# Side-chain swaps in a minibinder against a RimJ/RimL acetyltransferase

How does a small protein grip a surface where greasy side chains sit among charged ones? This site on a RimJ/RimL family N-acetyltransferase from Rhodobacterales mixes aromatic and aliphatic groups with arginines and acids. A binder has to cover the nonpolar parts without stripping water from charges that it cannot pair.

Target sequence: MLDLTYHEPSADDLPEMTALASNWTIVRQLGGWKWPMDPEQVAKYCKPFEAKGFLWTIKDAGEWAGRIGVTGTTLGYTLPPAVHGRGIATQAVYDATAHFFATTDHAALDATTWIDNPGSHRVLLKSGFTHWYTGYEQAQARRHPILCRHYRLTRTQWDALRASAK

Starting minibinder, 80 residues: SLTDEEFLKMDFDEQLKLQREAPKKAQETFGMSAEELYELLQKIAESNDDITDYFVFESDGNVIIVFVRSNGEKIAIVLK

Modelled complex:
Amino acid sequence: MLDLTYHEPSADDLPEMTALASNWTIVRQLGGWKWPMDPEQVAKYCKPFEAKGFLWTIKDAGEWAGRIGVTGTTLGYTLPPAVHGRGIATQAVYDATAHFFATTDHAALDATTWIDNPGSHRVLLKSGFTHWYTGYEQAQARRHPILCRHYRLTRTQWDALRASAK
Amino acid sequence: SLTDEEFLKMDFDEQLKLQREAPKKAQETFGMSAEELYELLQKIAESNDDITDYFVFESDGNVIIVFVRSNGEKIAIVLK
């Protein structure tokens, strides 16, 4: 049973964020993270978000469960492997999407996933995103390009989803 | 022919040219889309805990599949 809460990033996140950034299985699926891990980059994610958008620490029943945010109009999230498969990502994406459309006038929310990340693909589809296009993108940690699925959820689609959820 | 080490030293645009050709060759030879190719490689990697990454590129008309082991060693396979 999920009991998710969302919190402003802080130094308290540093141990868990360091663990994520030190996990190759996680980092290889991300476009902008360095490998080997860079402590200064990790520390940046452990303080209040300074760009346009928002960044949240996810907790489930008080336990650290990952991060989620929107930079501009692009959604991103990362969960530790131990909490995968519990529906946390899907619920967090729904909650972040609700916040994004409630607090902005943007017409659409975007998200991307590497071609070889079927878990994120399933989460985005379950969250109402539709595949937009597929193209190669740079993957800093992997040192070679990788195919990337681009997803989009429009405000119209979101309004329909929200009505169906009651 | 191009080695995996030489491929990894190329800049992004050079790598991209060779990577775009590998799925095209796989499509021509086996009827496999780029998405199907990468899904297969991911399943192989998930079933072998010693494989930590993989990539593909085209060299001399062949698809070269490279699996990266946890110790950093690479296994190159020519897919005909």
């Amino acid at each position: 049973m999920l009991d998710l809460t969302y919190h402003e990033p802080s130094a308290d996140d540093l141990p868990e964020m360091t663990a994520l950034a030190s996990n190759w299985t996680i980092v290889r699926q991300l476009g902008g993270w360095k490998w080997p891990m860079d402590p200064e980059q990790v520390a940046k994610y452990c303080k209040p978000f300074e760009a346009k958008g928002f960044l949240w620490t996810i907790k489930d029943a008080g336990e650290w469960a990952g991060r989620i945010g929107v930079t501009g109009t692009t959604l991103g999230y990362t969960l530790p492997p131990a909490v995968h498969g519990r529906g946390i990502a899907t619920q967090a994406v729904y909650d972040a999407t609700a916040h994004f459309f409630a607090t902005t006038d943007h017409a659409a929310l975007d998200a991307t996933t590497w071609i070889d990340n079927p878990g994120s693909h399933r989460v985005l589809l379950k969250s109402g995103f539709t595949h937009w296009y597929t193209g190669y993108e740079q993957a800093q940690a992997r040192r070679h390009p990788i195919l990337c699925r681009h997803y989009r959820l429009t405000r119209t689609q979101w309004d329909a989803l929200r009505a169906s959820a009651k | 022919s191009l080695t995996d080490e030489e491929f990894l030293k190329m800049d992004f645009d050079e790598q991209l040219k060779l990577q775009r050709e590998a799925p095209k060759k796989a499509q021509e030879t086996f009827g496999m889309s780029a998405e199907e190719l990468y899904e297969l490689l991911q399943k192989i990697a998930e079933s072998n805990d010693d494989i930590t990454d993989y990539f593909v590129f085209e060299s001399d008309g062949n698809v070269i599949i490279v699996f990266v082991r946890s110790n950093g060693e690479k296994i190159a396979i020519v897919l005909k």

All structures and outcomes here are computed predictions, with no binding measurements behind them. Swaps always refer to the binder, and each variant is made from and compared with the best design so far.

## E39L

What happens when Glu39, in the binder's third helix, becomes leucine?

The swap is expected to enhance affinity. Glu39 forms a salt bridge with target Arg149, whereas leucine only grazes target Ile115. Nearby, binder Tyr38 gains contact with target Tyr136, although binder Gln19 loses a backbone hydrogen bond to that residue. The salt bridge may be dispensable because binder Glu35 also pairs with Arg149. Leu39 is carried forward.

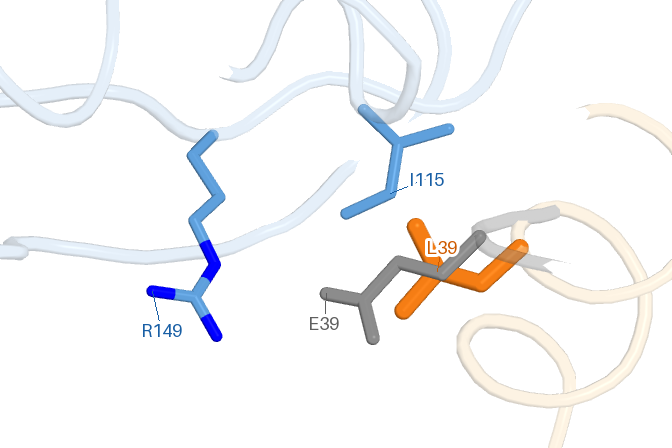
E39L beside target Ile115 and Arg149, with the old side chain gray, the new one orange and target residues blue. Here and below, any dashes link polar atoms that lie close in one sampled model; the text goes by what most predictions agree on, which may be fewer bonds.

## Y38K

How does lysine fare in place of neighboring Tyr38?

It is expected to reduce affinity sharply. The tyrosine lies against target Ile115, Tyr136, Ile146 and Leu147, while the variant yields no reliable model of the complex. A flexible, charged side chain is probably a poor substitute for a ring on this largely nonpolar patch. Tyr38 stays.

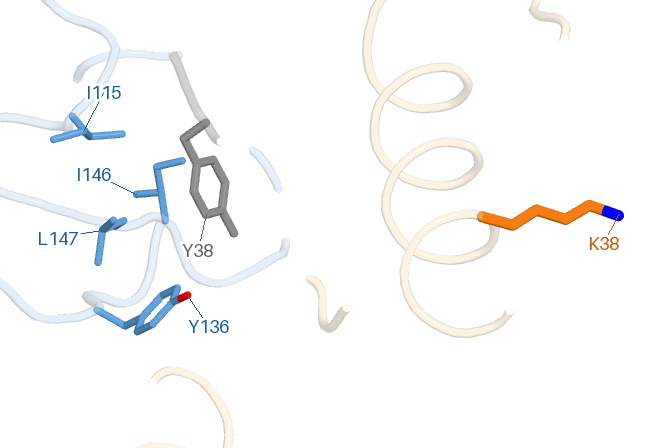
Y38K laid onto the earlier design's pose, with target Ile115, Tyr136, Ile146 and Leu147.

## F12M

What does methionine do in place of Phe12, in the binder's second helix?

Reduced affinity is expected. Phenylalanine spans target Glu137, Gln138 and Pro145, but methionine reaches only Gln138. Both are hydrophobic, so the broad, flat shape of the ring seems to matter. The swap is dropped.

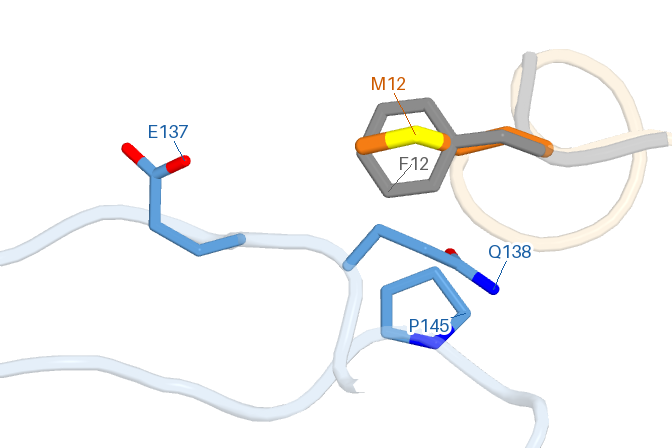
F12M with target Glu137, Gln138 and Pro145.

## F12W/Q15V/Q42H

What if Phe12 becomes tryptophan and Gln15 valine in the second helix, while Gln42 becomes histidine in the third?

Together, these swaps are expected to reduce affinity greatly. Beforehand, Phe12 covers its patch, Gln15 hydrogen-bonds to the backbone of target Arg143, and Gln42 rests against target Asp116. The variant cannot be placed with confidence. Valine lacks a hydrogen-bonding side chain and tryptophan may be too bulky, but no single swap can be blamed. None is kept.

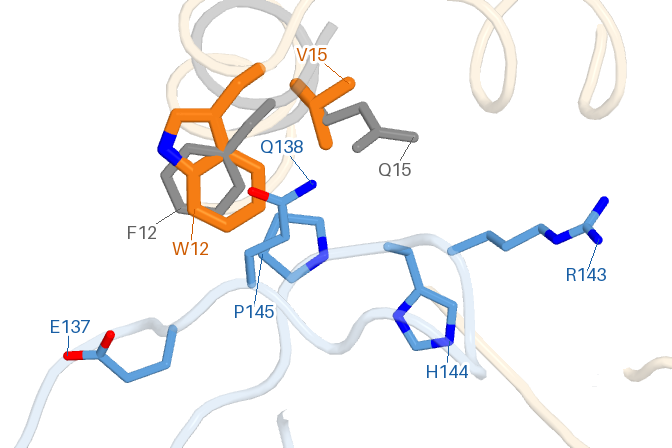
F12W/Q15V with target Glu137, Gln138, Arg143, His144 and Pro145.

## F12S

How does a small, polar serine compare with Phe12?

Serine is expected to reduce affinity. It loses target Glu137 and only brushes Gln138 and Pro145. Contacts also shift elsewhere: binder Gln42 gains a hydrogen bond to target Arg28, while binder Asp53 loses its polar links to target Arg142 and His144. As with methionine, poorer coverage of the patch is a likely cause, and Phe12 remains.

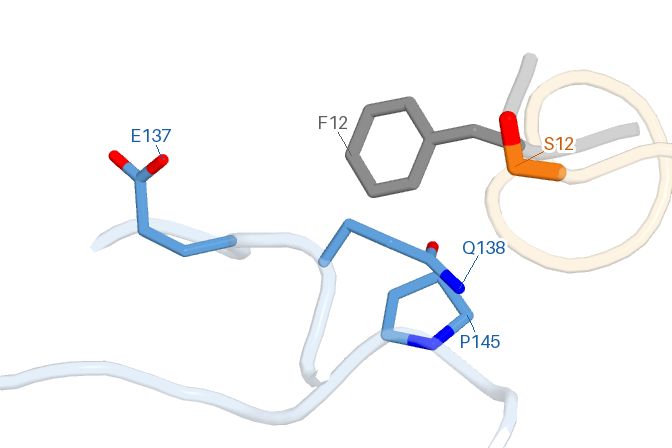
F12S with target Glu137, Gln138 and Pro145.

## R20K/E35D/Y54F

What comes of conservative swaps at Arg20 in the second helix, Glu35 in the third and Tyr54 in the first strand, to lysine, aspartate and phenylalanine respectively?

The combination is expected to reduce affinity. Lys20 still touches target Tyr136. The shorter Asp35 keeps the salt bridge to target Arg149 but loses contact with Ile115. Phe54 still meets target Asp116 but, lacking a hydroxyl, cannot hydrogen-bond to it. Binder Tyr38 also loses contact with target Tyr136. Any of these losses could contribute, and the variant is set aside.

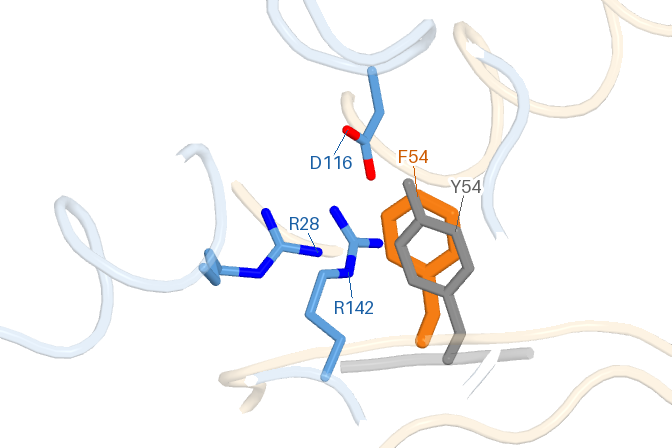
Y54F with target Arg28, Asp116 and Arg142.

## Y54E

What if Tyr54 alone changes, to glutamate?

This is expected to reduce affinity. Glutamate gains a salt bridge with target Arg28, but gives up tyrosine's packing and hydrogen bond with target Asp116 and its backbone hydrogen bond with target His144. It also puts a negative charge close to Asp116. The repulsion and lost contacts plausibly outweigh the new pairing, so Tyr54 stays.

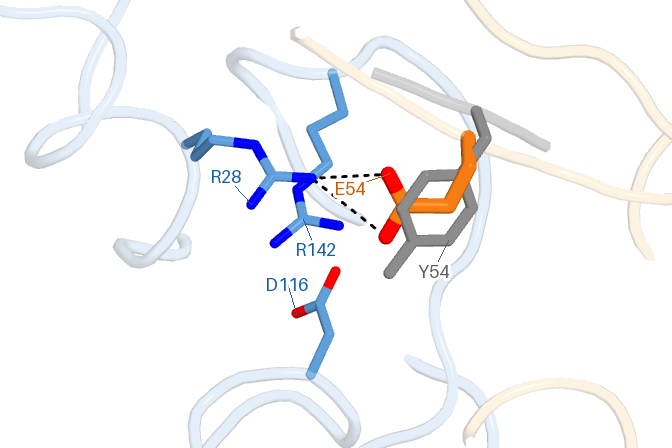
Y54E with target Arg28, Asp116 and Arg142.

## D53L

What follows from replacing Asp53, in the binder's first strand, with leucine?

A large reduction in affinity is expected. Aspartate forms salt bridges with target Arg28 and Arg142, hydrogen-bonds to His144 and lies against Trp24. Leucine has a similar branched outline but cannot make those polar interactions, which may be why no dependable binding arrangement emerges. Asp53 is retained.

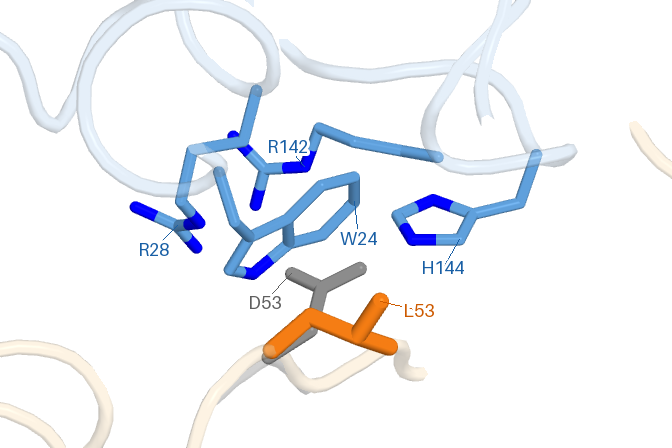
D53L laid onto the earlier design's pose, with target Trp24, Arg28, Arg142 and His144.

## D53E

And if Asp53 becomes glutamate?

This swap is also expected to reduce affinity greatly, and again the modelled complex is uncertain. The charge is preserved, but the side chain is one methylene longer. Taken with the leucine result, this suggests that target Arg28 and Arg142 need a carboxylate held at aspartate's reach. Asp53 stays.

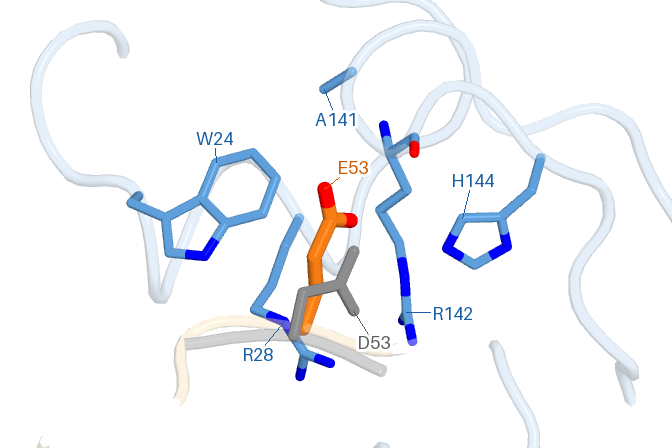
D53E laid onto the earlier design's pose, with target Trp24, Arg28, Ala141, Arg142 and His144.

## T52I

What does isoleucine do in place of Thr52, on the same strand?

Predicted affinity is essentially unchanged. Both residues make backbone hydrogen bonds with target Trp24 and Arg28, which may explain the tolerance. Isoleucine adds packing against Trp24 without a clear benefit, and the best design so far keeps threonine.

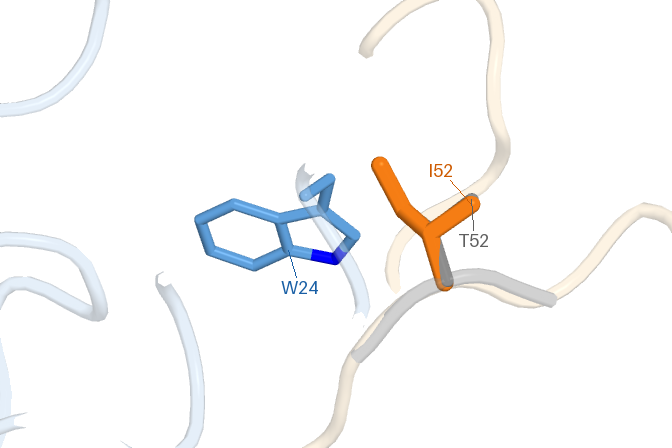
T52I with target Trp24.

## F7Y/Q15A/E35L

How does the binder respond to a swap in each of three helices: Phe7 to tyrosine, Gln15 to alanine and Glu35 to leucine?

The set is expected to reduce affinity severely. Phe7 only skims target His144, but Gln15 bonds to the backbone of target Arg143, and Glu35 pairs with target Arg149. Alanine and leucine side chains can supply neither link. With no trustworthy model of the variant and three simultaneous changes, the cause remains unresolved. All three are discarded.

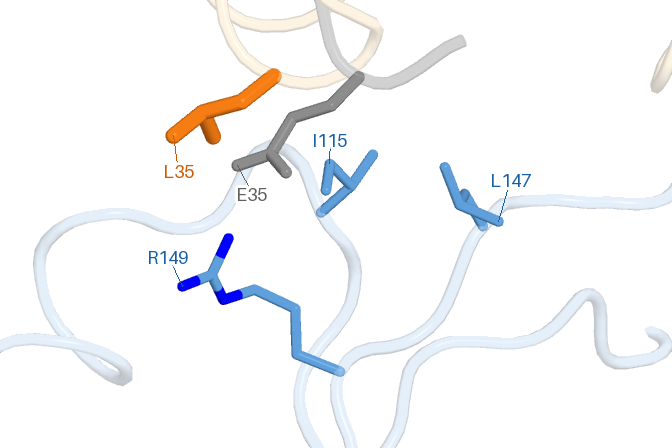
E35L with target Ile115, Leu147 and Arg149.

## F55I

What happens when Phe55, in the first strand, becomes isoleucine?

The swap is expected to enhance affinity greatly. Phenylalanine rests on target His144, which isoleucine hardly reaches. Binder Phe7 and Gln15 now contact His144 instead, and Gln19 regains its backbone hydrogen bond with target Tyr136. Other contacts disappear, including that of binder Phe12 with target Glu137. The smaller residue may let the helices settle differently, though these trades do not explain the size of the gain. Ile55 is carried forward with Leu39.

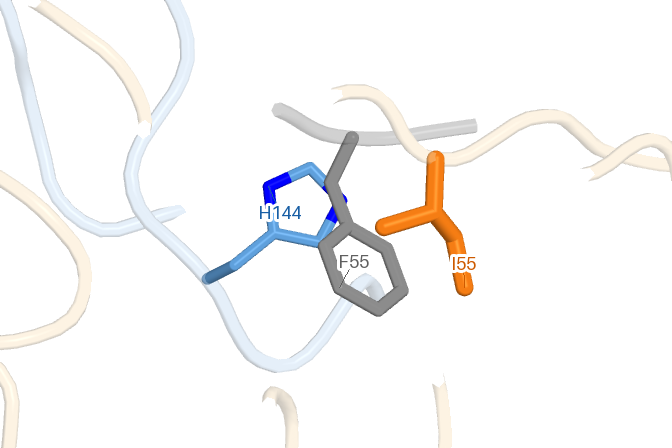
F55I with target His144.

## Y38H

How does histidine compare with Tyr38 in the third helix?

It is expected to reduce affinity steeply. Histidine keeps contact with target Ile115 and Leu147, along with the hydrogen bond that tyrosine now makes to target Tyr136, but loses Ile146. Binder Leu8 also loses contact with target His144. Like lysine, this smaller, more polar ring probably covers the hydrophobic patch poorly. Tyr38 is kept.

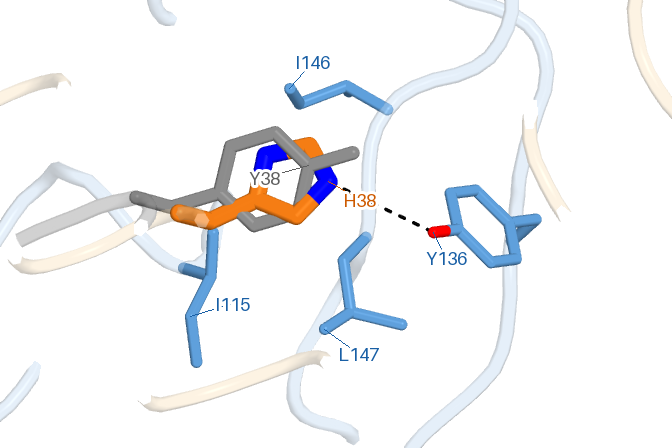
Y38H with target Ile115, Tyr136, Ile146 and Leu147.

## Q19T

What is the effect of shortening Gln19, in the second helix, to threonine?

Little change in affinity is expected. Glutamine's hydrogen bonds with target Tyr136 and His144 give way to packing against Tyr136, while contact with Pro145 persists. Elsewhere, binder Phe12 and Tyr38 gain contacts as Phe7 and Leu8 lose them. The changes appear to cancel, and the swap is not adopted here.

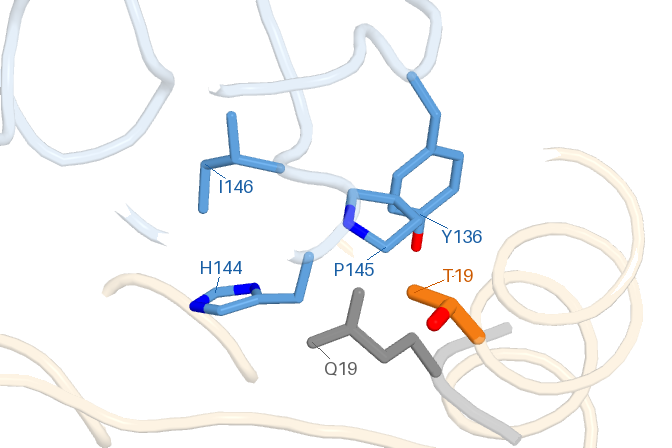
Q19T with target Tyr136, His144, Pro145 and Ile146.

## Q19T/T52I/I55F

What if threonine at 19 and isoleucine at 52 come together with a return to phenylalanine at 55?

This variant is expected to enhance affinity. Thr19 sits against target Tyr136 and Pro145, Ile52 covers target Trp24, and Phe55 again meets target His144. Binder Asp53 recovers its salt bridge with target Arg142, and Tyr38 its packing with target Tyr136. Separately, the first two swaps make little predicted difference, and Phe55 trails Ile55 in the earlier background. Their effects therefore seem to depend on one another, and none earns the credit alone. All three are kept.

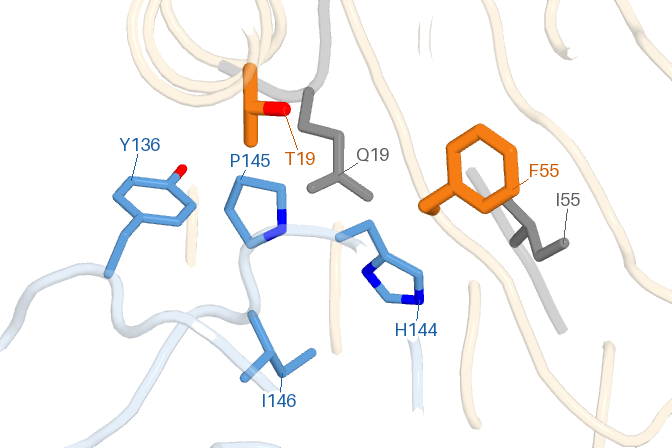
Q19T/I55F with target Tyr136, His144, Pro145 and Ile146.

## Q19T/E39L/T52I and the target's preferences

The last variant is the best overall and differs from the start by Q19T/E39L/T52I. Together these swaps are expected to enhance affinity greatly, and the interface is modelled with confidence.

Final sequence: SLTDEEFLKMDFDEQLKLTREAPKKAQETFGMSAEELYLLLQKIAESNDDIIDYFVFESDGNVIIVFVRSNGEKIAIVLK

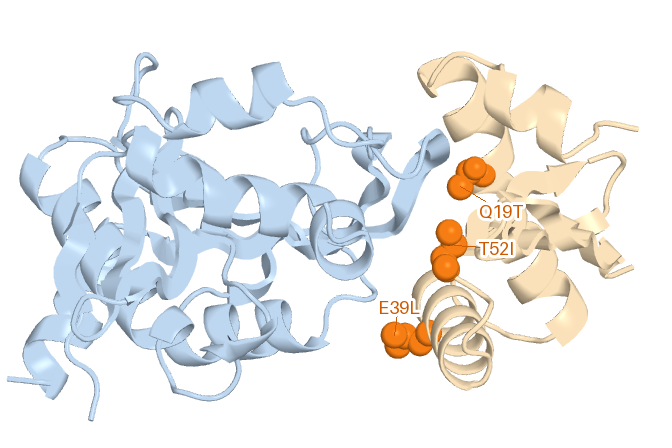
The final complex, with the target pale blue, the binder pale orange and the side chains changed by Q19T/E39L/T52I as orange spheres.

The predictions most clearly favor two binder anchors: a large aromatic Tyr38 on the patch around target Ile115, Ile146 and Leu147, and a short, acidic Asp53 paired with target Arg28 and Arg142. They also favor the flat ring of Phe12 over target Gln138 and Pro145, and Tyr54 hydrogen-bonded to target Asp116. The polar contacts of binder Gln15 and Glu35 look worth keeping, though that evidence comes only from combined swaps.

Around these anchors, the predictions prefer nonpolar Leu39, and compact Thr19 together with Ile52. Position 55 accepts either isoleucine or phenylalanine, and is best judged alongside the other swaps. The choices to avoid, by these predictions, are lysine or histidine at 38, a nonpolar residue or longer acid at 53, methionine or serine at 12, and a negative charge at 54 beside target Asp116.